Antibody contacts on an MmcQ/YjbR family protein

The surface covered here takes in a helix near the target's N-terminus, neighbouring loops and parts of its strands, and mixes charged with hydrophobic side chains. The target is a putative DNA-binding protein from Butyricimonas faecihominis, possibly one domain of it, and the binder is an antibody Fv. All structures and binding outcomes are predictions, with no affinity measurements behind them.

Target: MDIVELRELCLSFPHTTEEFPFDETTLVFKVFNKMFCCTDIMPFEWIAVKCDPDWAIELREKYPEITSAYHFNKKYWNGINMHGTLSDKFIEELIEHSYREVIQKLPKSFVKENFPEFSLTESNRGK

Starting Fv: VH: EVKLVESGGDLVKPGGSLKLSCAASGFTISKLVMSWVRQTPDKRLEWVATITGKNDQTYYPDSVKGRFTISRDNAKNTLYLQIDSLKSEDTAIYFCARLLPLQGFAYWGQGTSVTVSS VL: DIVMTQSPATLSVTPGDRVSLSCRASQTLSDLLHWYQQKSHESPRLLIKFASTLLSGIPSRFSGSGSGSDFTLSINSVEPEDVGVYYCQNDVFLPYTFGGGTKLEIK

Folding the sequences together gives this model.
């Protein structure tokens, strides 16, 4: 998965925006101003994604490409090496999981109003 | 008010060296992505160097890598391009530019002319 | 390296004509393609970003379209001040590359 594919995937999620909030080379994707994916575009080597804290530990133990995210809360954030052996489909799953983890932390009434197709019971798979 | 002014272009022999300067005014370059882009006599545009505001990481195309060095002096708010081992194909107008990553080269200087001739 | 191929090399038109300039990338860029205008004796100017977004101050007669690998710059009624060379550009994959340019001139 390259930076073009990452950007297309992230922006395909409803209410998603992109910006450079920290510096000119750190690209961040947000849903309602809450970050769910962060990367450096020069060079493009890793992404940081939010994860269920128990699953985050399991992922880091199982996959050498997955580590705690540098400069992020390590309980909730994993770093993914984009040049390893993880399939594009699995990386997409981890990004979607991050998006869903951020949405379910929003006020419940706000989620119901703005994401009518989103099911909170489906977002609990994995934890 | 935003202004980029290049200088230091000259006529040089193959194998020679030059140091180009780009004085910035109306904004501070110390944290910005800054680049050099050249225009050859056939009007083709070629990117030749970028420096990022994060730890001054530098990037070059293979055509100039090892011969060109981009740097900056934050106290003088000035960007530099050191050009070594000059070749005839390095003959161009050299522009200083501000790169907004993914959004293009948003602002350009007027350029400085480099001619490499035996 | 991404090769940016522009056509035609030169476009000679009459004021008021509708014109289209083509740019093809050797691999998909999504909408991450930018257009520049360079008038005689001037530096290049960013005209359109993200294939279709006009920069502030650019006349509405300019438009861009396309996604993936095929892109078009259009001018719906050419004016004499539009004379110059137009470049498309990849700034997503290193090395950053420009097309060879399309020269727009008045008959």
């Amino acid at each position: 998965m390259d930076i073009v594919e990452l950007r297309e995937l992230c922006l395909s999620f409803p209410h998603t925006t992109e910006e450079f909030p920290f510096d000119e080379t750190t690209l961040v994707f947000k849903v309602f101003n809450k970050m769910f994916c962060c990367t450096d575009i020069m060079p493009f080597e890793w992404i940081a994604v939010k994860c269920d804290p128990d699953w985050a530990i399991e992922l880091r133990e199982k996959y050498p490409e997955i580590t705690s995210a540098y400069h992020f809360n390590k309980k909730y954030w994993n770093g993914i090496n984009m040049h390893g052996t993880l399939s594009d489909k699995f990386i997409e799953e981890l990004i979607e999981h991050s998006y869903r983890e951020v949405i379910q932390k929003l006020p419940k009434s706000f989620v119901k109003e703005n994401f009518p197709e989103f099911s909170l019971t489906e977002s609990n798979r994995g934890k | 008010e935003v202004k980029l002014v290049e200088s230091g272009g000259d006529l040089v022999k193959p194998g020679g060296s030059l140091k180009l300067s780009c004085a910035a005014s109306g904004f501070t370059i110390s944290k910005l992505v800054m680049s050099w882009v050249r225009q050859t006599p056939d009007k083709r545009l070629e990117w030749v160097a970028t420096i990022t505001g994060k730890n001054d990481q530098t990037y070059y195309p293979d055509s100039v890598k090892g011969r060109f060095t981009i740097s900056r002096d934050n106290a003088k708010n000035t960007l530099y391009l050191q050009i070594d081992s000059l070749k005839s194909e390095d003959t161009a107008i050299y522009f200083c530019a501000r790169l907004l990553p993914l959004q293009g080269f948003a602002y350009w200087g007027q350029g400085t002319s480099v001619t490499v001739s035996s | 390296d991404i090769v940016m191929t522009q056509s035609p090399a030169t476009l000679s038109v009459t004021p008021g004509d509708r014109v289209s300039l083509s740019c093809r990338a050797s691999q998909t860029l999504s909408d991450l393609l930018h257009w520049y205008q360079q008038k005689s004796h001037e530096s290049p100017r960013l005209l359109i970003k993200f294939a279709s977004t006009l920069l502030s101050g650019i006349p509405s007669r300019f438009s861009g379209s396309g996604s993936g690998s095929d892109f078009t710059l259009s001018i719906n009624s050419v004016e004499p001040e539009d004379v110059g060379v137009y470049y498309c550009q990849n700034d997503v994959f290193l090395p950053y590359t420009f097309g060879g340019g399309t020269k727009l001139e008045i008959k």

Numbering runs sequentially along each chain. Each variant is compared with its parent, the best design so far.

1. Heavy-chain Leu32Tyr + light-chain Leu32Pro replaces leucines that rest on the target's Glu24 and Arg7, respectively. The pair is predicted to leave a far poorer binder. No reliable pose emerges. Tyrosine may crowd the interface, or proline may distort CDR-L1.

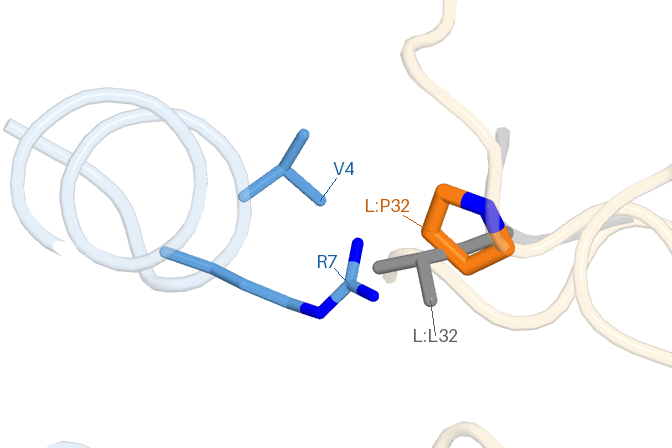
Light-chain Leu32Pro near target Val4 and Arg7, with the old side chain gray, the new one orange and target residues blue. In every panel, a dashed line is a polar contact in that particular model; a bond that most other predictions lack is treated as absent in the text.

2. Heavy-chain Arg98Leu + Gln103Phe changes an arginine paired with the target's Glu24 and a glutamine that grazes its Phe20. This variant is predicted to bind far worse. Its placement is uncertain, but leucine cannot form the salt bridge, a plausible cost.

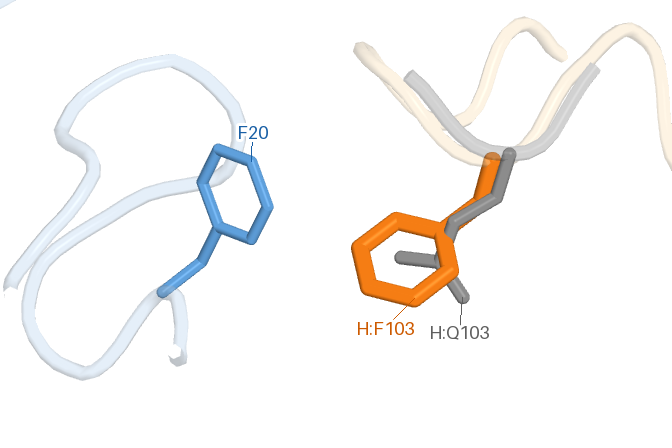
Heavy-chain Gln103Phe near target Phe20, overlaid on the parent's pose.

3. Light-chain Leu29Ile + Ser30Tyr alters a leucine brushing the target's Val4 and a serine hydrogen-bonded to its Glu8. The modelled grip stays about as it was, and the parent is retained. Ile29 makes no lasting contact, while Tyr30 lies against Val4 and Glu8 without the hydrogen bond. Added packing may offset that loss and the unfavorable approach of light-chain Asp31 to Glu8.

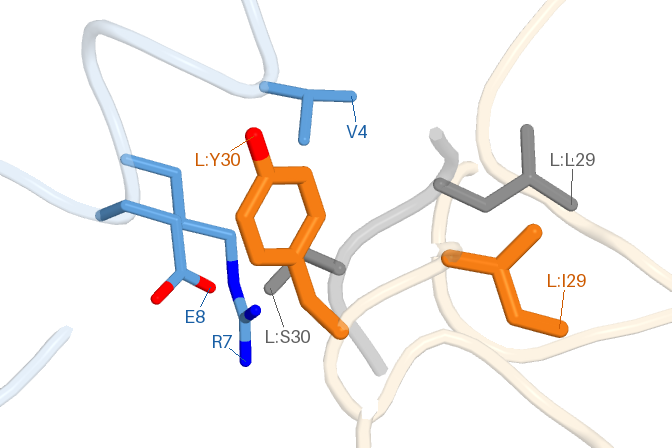
Light-chain Leu29Ile + Ser30Tyr with target Val4, Arg7 and Glu8.

4. In heavy-chain Val33Tyr + Lys54Tyr + Leu102Met, the old valine makes a backbone hydrogen bond to the target's Glu24. The lysine pairs with target Asp23 and Asp40 and hydrogen-bonds to Thr26, and the leucine contacts target Phe20 and Ile41. Predicted binding worsens sharply. There is no dependable pose. Removing a positive charge between two aspartates is a likely cause, though any of the edits could contribute.

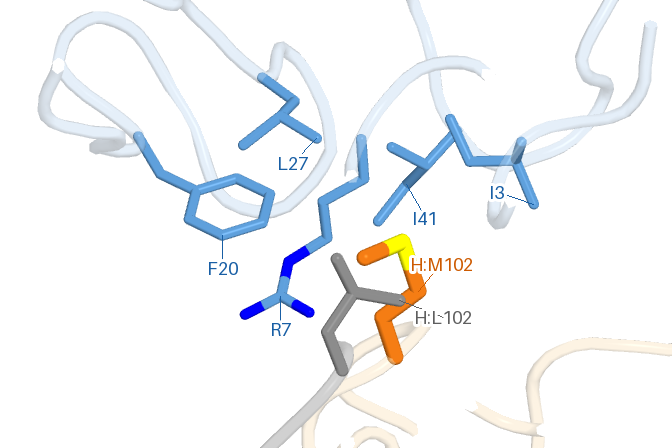
Heavy-chain Leu102Met with target Ile3, Arg7, Phe20, Leu27 and Ile41.

5. Heavy-chain Thr52Ile + Pro101Leu replaces a threonine against the target's Thr25 and Met42 and a proline against its Glu24 and Ile41. For computed binding, the pair is beneficial, and this variant becomes the parent. Ile52 keeps the same partners, while Leu101 reaches target Phe20, Thr25, Ile41 and Met42. Fuller coverage of this largely hydrophobic patch probably outweighs a lost hydrogen bond from heavy-chain Tyr59 to the Met42 backbone.

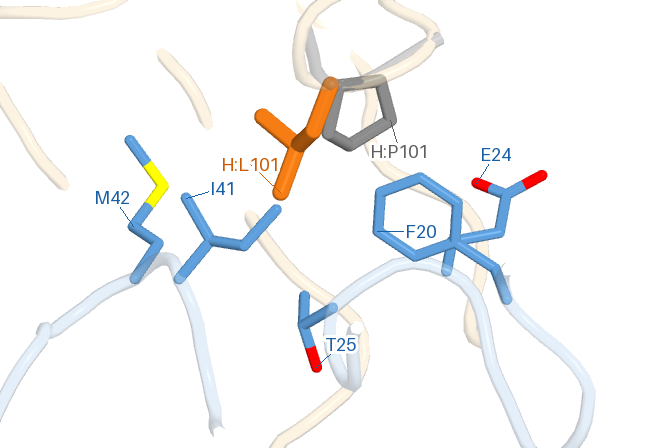
Heavy-chain Pro101Leu with target Phe20, Glu24, Thr25, Ile41 and Met42.

6. Heavy-chain Gln57Leu + light-chain Phe93Tyr changes a glutamine skimming the target's Pro43 and a phenylalanine lying on its Asp2 and Val4. This binder is expected to stick about as well as the parent, which stays. Leu57 settles on Pro43, and Tyr93 hydrogen-bonds to Asp2 while still touching Val4. Light-chain Tyr96 loses target Met42, perhaps cancelling the gains.

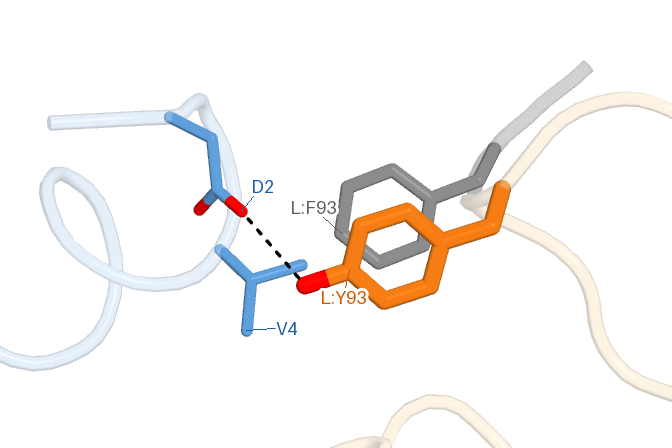
Light-chain Phe93Tyr with target Asp2 and Val4.

7. Heavy-chain Arg98Asn + Leu99Tyr replaces the salt-bridge partner of the target's Glu24 and a leucine at that residue's fringe. The prediction is a far poorer binder. No trustworthy pose results. Together with variant 2, this suggests that neither a hydrophobic nor a neutral polar residue can stand in for Arg98, although both tests include another edit.

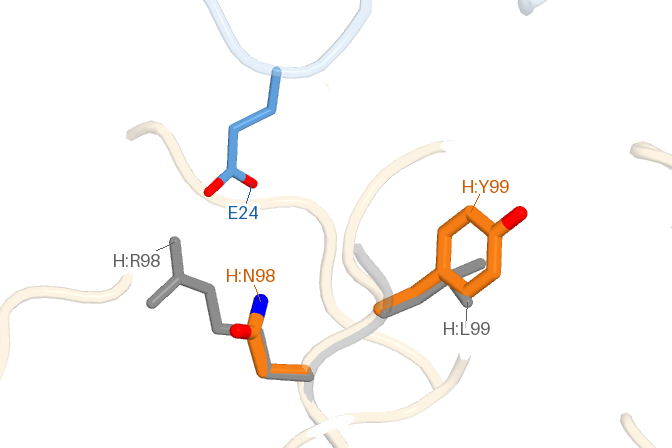
Heavy-chain Arg98Asn + Leu99Tyr near target Glu24, overlaid on the parent's pose.

8. Heavy-chain Leu32Pro + Leu101Phe alters the leucine on the target's Glu24 and the one spanning its Phe20, Thr25, Ile41 and Met42. The variant binds worse in the model. Phe101 keeps those partners, but Pro32 only grazes Glu24. The weakened contact, or a poorer fit of the rigid ring, may be responsible.

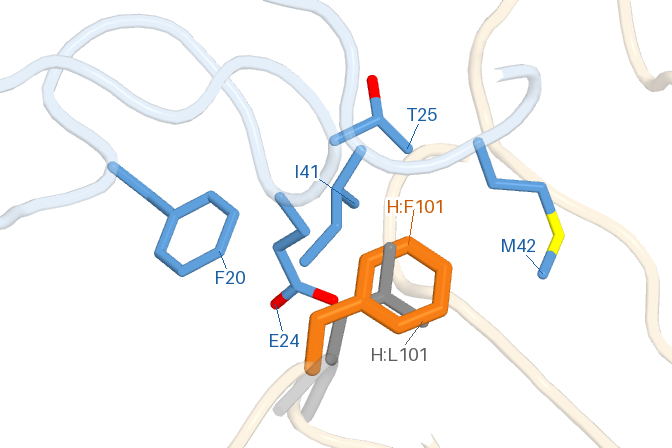
Heavy-chain Leu101Phe with target Phe20, Glu24, Thr25, Ile41 and Met42.

9. Heavy-chain Tyr59Arg + Leu100Val changes a tyrosine resting on the target's Met42 and a leucine just reaching its Glu24. The predicted grip loosens greatly. Arg59 only brushes target Met42 and Pro43, Val100 has no stable contact, and light-chain Leu94 also leaves Met42. Methionine's nonpolar side chain probably suits an aromatic ring better than a charged group.

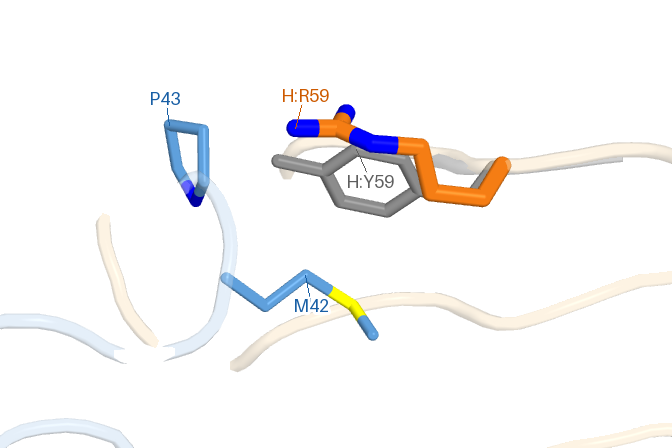
Heavy-chain Tyr59Arg with target Met42 and Pro43.

10. Heavy-chain Gln57Leu + light-chain Asp91Gly revisits the glutamine beside the target's Pro43 and removes an aspartate with no regular target contact. Computed binding improves, giving a new parent. Leu57 again covers Pro43, and heavy-chain Lys54 gains a salt bridge to target Asp23 and a hydrogen bond to Thr25, although some packing on target Phe20 and Met42 is lost. Gly91 makes no steady contact, but may help indirectly by freeing the loop or removing negative charge near an acidic surface.

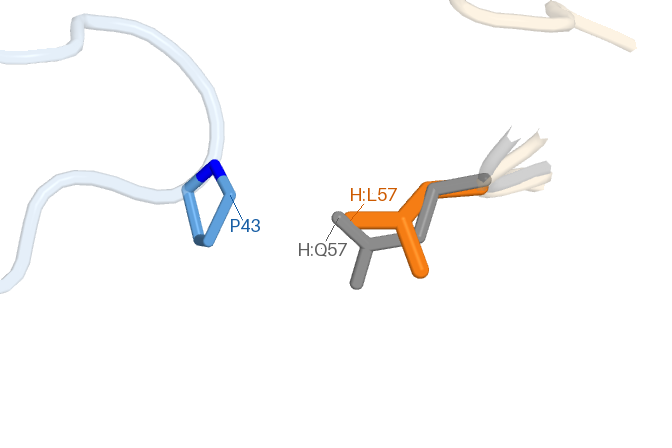
Heavy-chain Gln57Leu with target Pro43.

11. Light-chain Leu55Glu + Phe93Tyr + Leu94Val changes a leucine without steady target contact, the ring on the target's Asp2 and Val4, and a leucine on its Met42. The combination is predicted to be beneficial and is carried forward. Tyr93 keeps both contacts and adds a hydrogen bond to Asp2, Val94 scarcely reaches Met42, and Glu55 gains no partner. The hydroxyl may help, but it also appeared in variant 6 without a net gain, so credit remains shared.

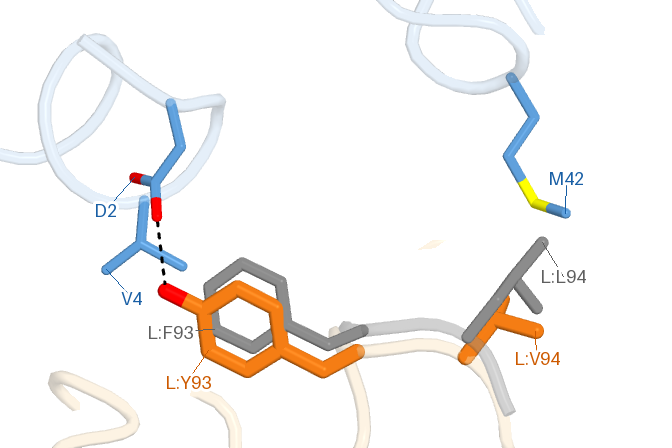
Light-chain Phe93Tyr + Leu94Val with target Asp2, Val4 and Met42.

12. Heavy-chain Leu99Lys + light-chain Ser30Leu replaces the leucine bordering the target's Glu24 and the serine hydrogen-bonded to its Glu8. This binder is expected to stick far worse than the parent. Lys99 still only grazes Glu24, Leu30 lies on target Val4 and Glu8, and heavy-chain Lys54 loses its bridge to target Asp23. Variant 3 tolerated losing the serine, so suspicion leans toward a poorly accommodated charge at heavy-chain 99.

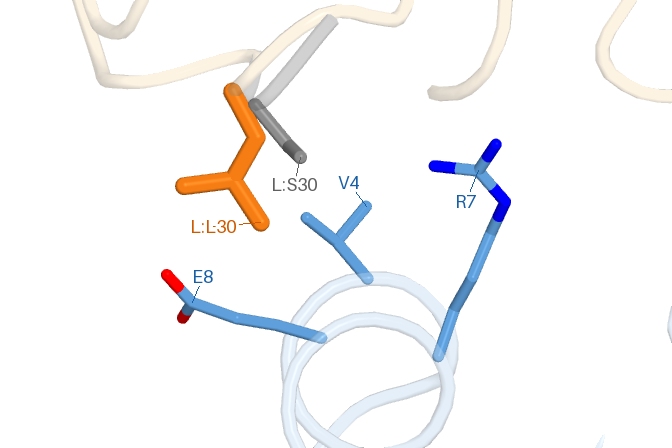
Light-chain Ser30Leu with target Val4, Arg7 and Glu8.

13. Heavy-chain Leu57Phe + light-chain Leu32Ile alters the leucines on the target's Pro43 and Arg7, respectively. The modelled binder is essentially unchanged in strength, so the parent stays. Both replacements keep their partners, suggesting some latitude in hydrophobic shape at these sites.

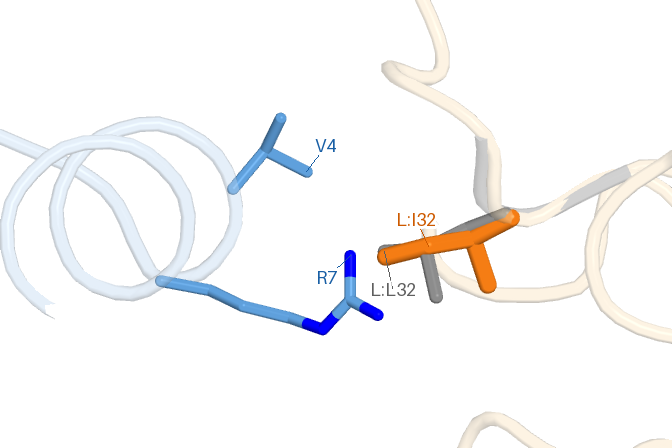
Light-chain Leu32Ile with target Val4 and Arg7.

14. Light-chain Asp31Glu + Leu32Phe enlarges two residues that meet the target's Arg7, through a salt bridge and through packing. The variant is predicted to bind far worse. Glu31 keeps the bridge, and Phe32 touches target Val4 as well as Arg7. These contacts do not explain the drop, though crowding is possible.

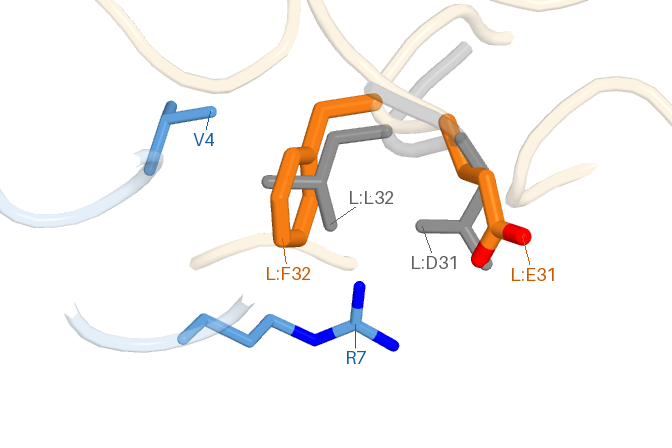
Light-chain Asp31Glu + Leu32Phe with target Val4 and Arg7.

15. Heavy-chain Leu100Val + Leu101Tyr changes the leucine at the edge of the target's Glu24 and the one on its Thr25, Ile41 and Met42. The computed grip loosens. Val100 loses its slight contact, while Tyr101 keeps its partners and adds target Phe20. As in variant 8, a ring here may fit less well, but Leu100Val also accompanied the decline in variant 9.

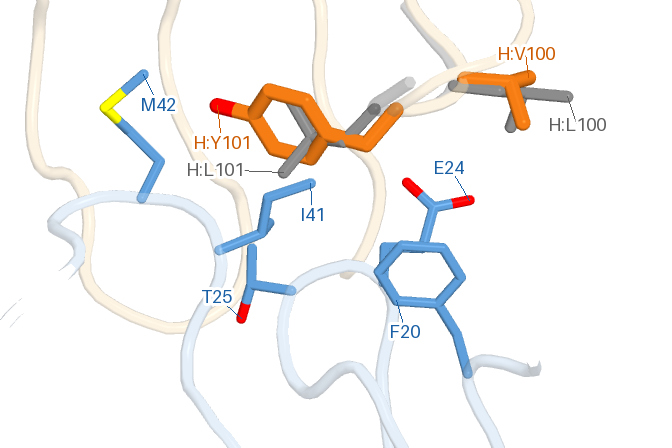
Heavy-chain Leu100Val + Leu101Tyr with target Phe20, Glu24, Thr25, Ile41 and Met42.

The best design is variant 11, which has a confidently modelled interface and is predicted to bind far better than the start. It carries heavy-chain Thr52Ile + Gln57Leu + Pro101Leu and light-chain Leu55Glu + Asp91Gly + Phe93Tyr + Leu94Val.

Final Fv: VH: EVKLVESGGDLVKPGGSLKLSCAASGFTISKLVMSWVRQTPDKRLEWVATIIGKNDLTYYPDSVKGRFTISRDNAKNTLYLQIDSLKSEDTAIYFCARLLLLQGFAYWGQGTSVTVSS VL: DIVMTQSPATLSVTPGDRVSLSCRASQTLSDLLHWYQQKSHESPRLLIKFASTLESGIPSRFSGSGSGSDFTLSINSVEPEDVGVYYCQNGVYVPYTFGGGTKLEIK

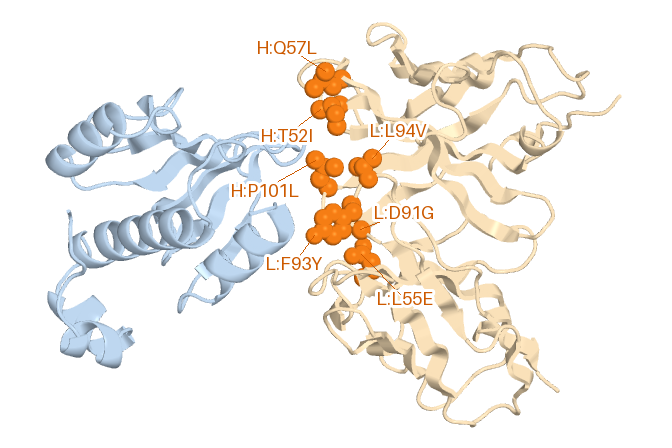
The final complex, with the target pale blue, the binder pale orange and side chains that differ from the start as orange spheres.

On the target's acidic loop residues, the predictions favor positive partners: heavy-chain Arg98 for Glu24, and Lys54 for Asp23 and nearby Asp40. Across the target's Phe20, Thr25, Ile41, Met42 and Pro43, they favor hydrophobic cover from heavy-chain Ile52, Leu101 and Leu102, the ring of Tyr59, and leucine or phenylalanine at 57. At the target's N-terminal end, they favor light-chain Asp31 with leucine or isoleucine at 32 against Arg7, and Tyr93 over Asp2 and Val4.

Since every variant combines edits, the cautions are tentative. The predictions disfavor removing the heavy-chain positive charges, replacing heavy-chain Leu99, Leu100 or Tyr59, placing a ring larger than leucine at heavy-chain 101, putting proline or an aromatic residue at position 32 of either chain, and enlarging light-chain 31 and 32 together.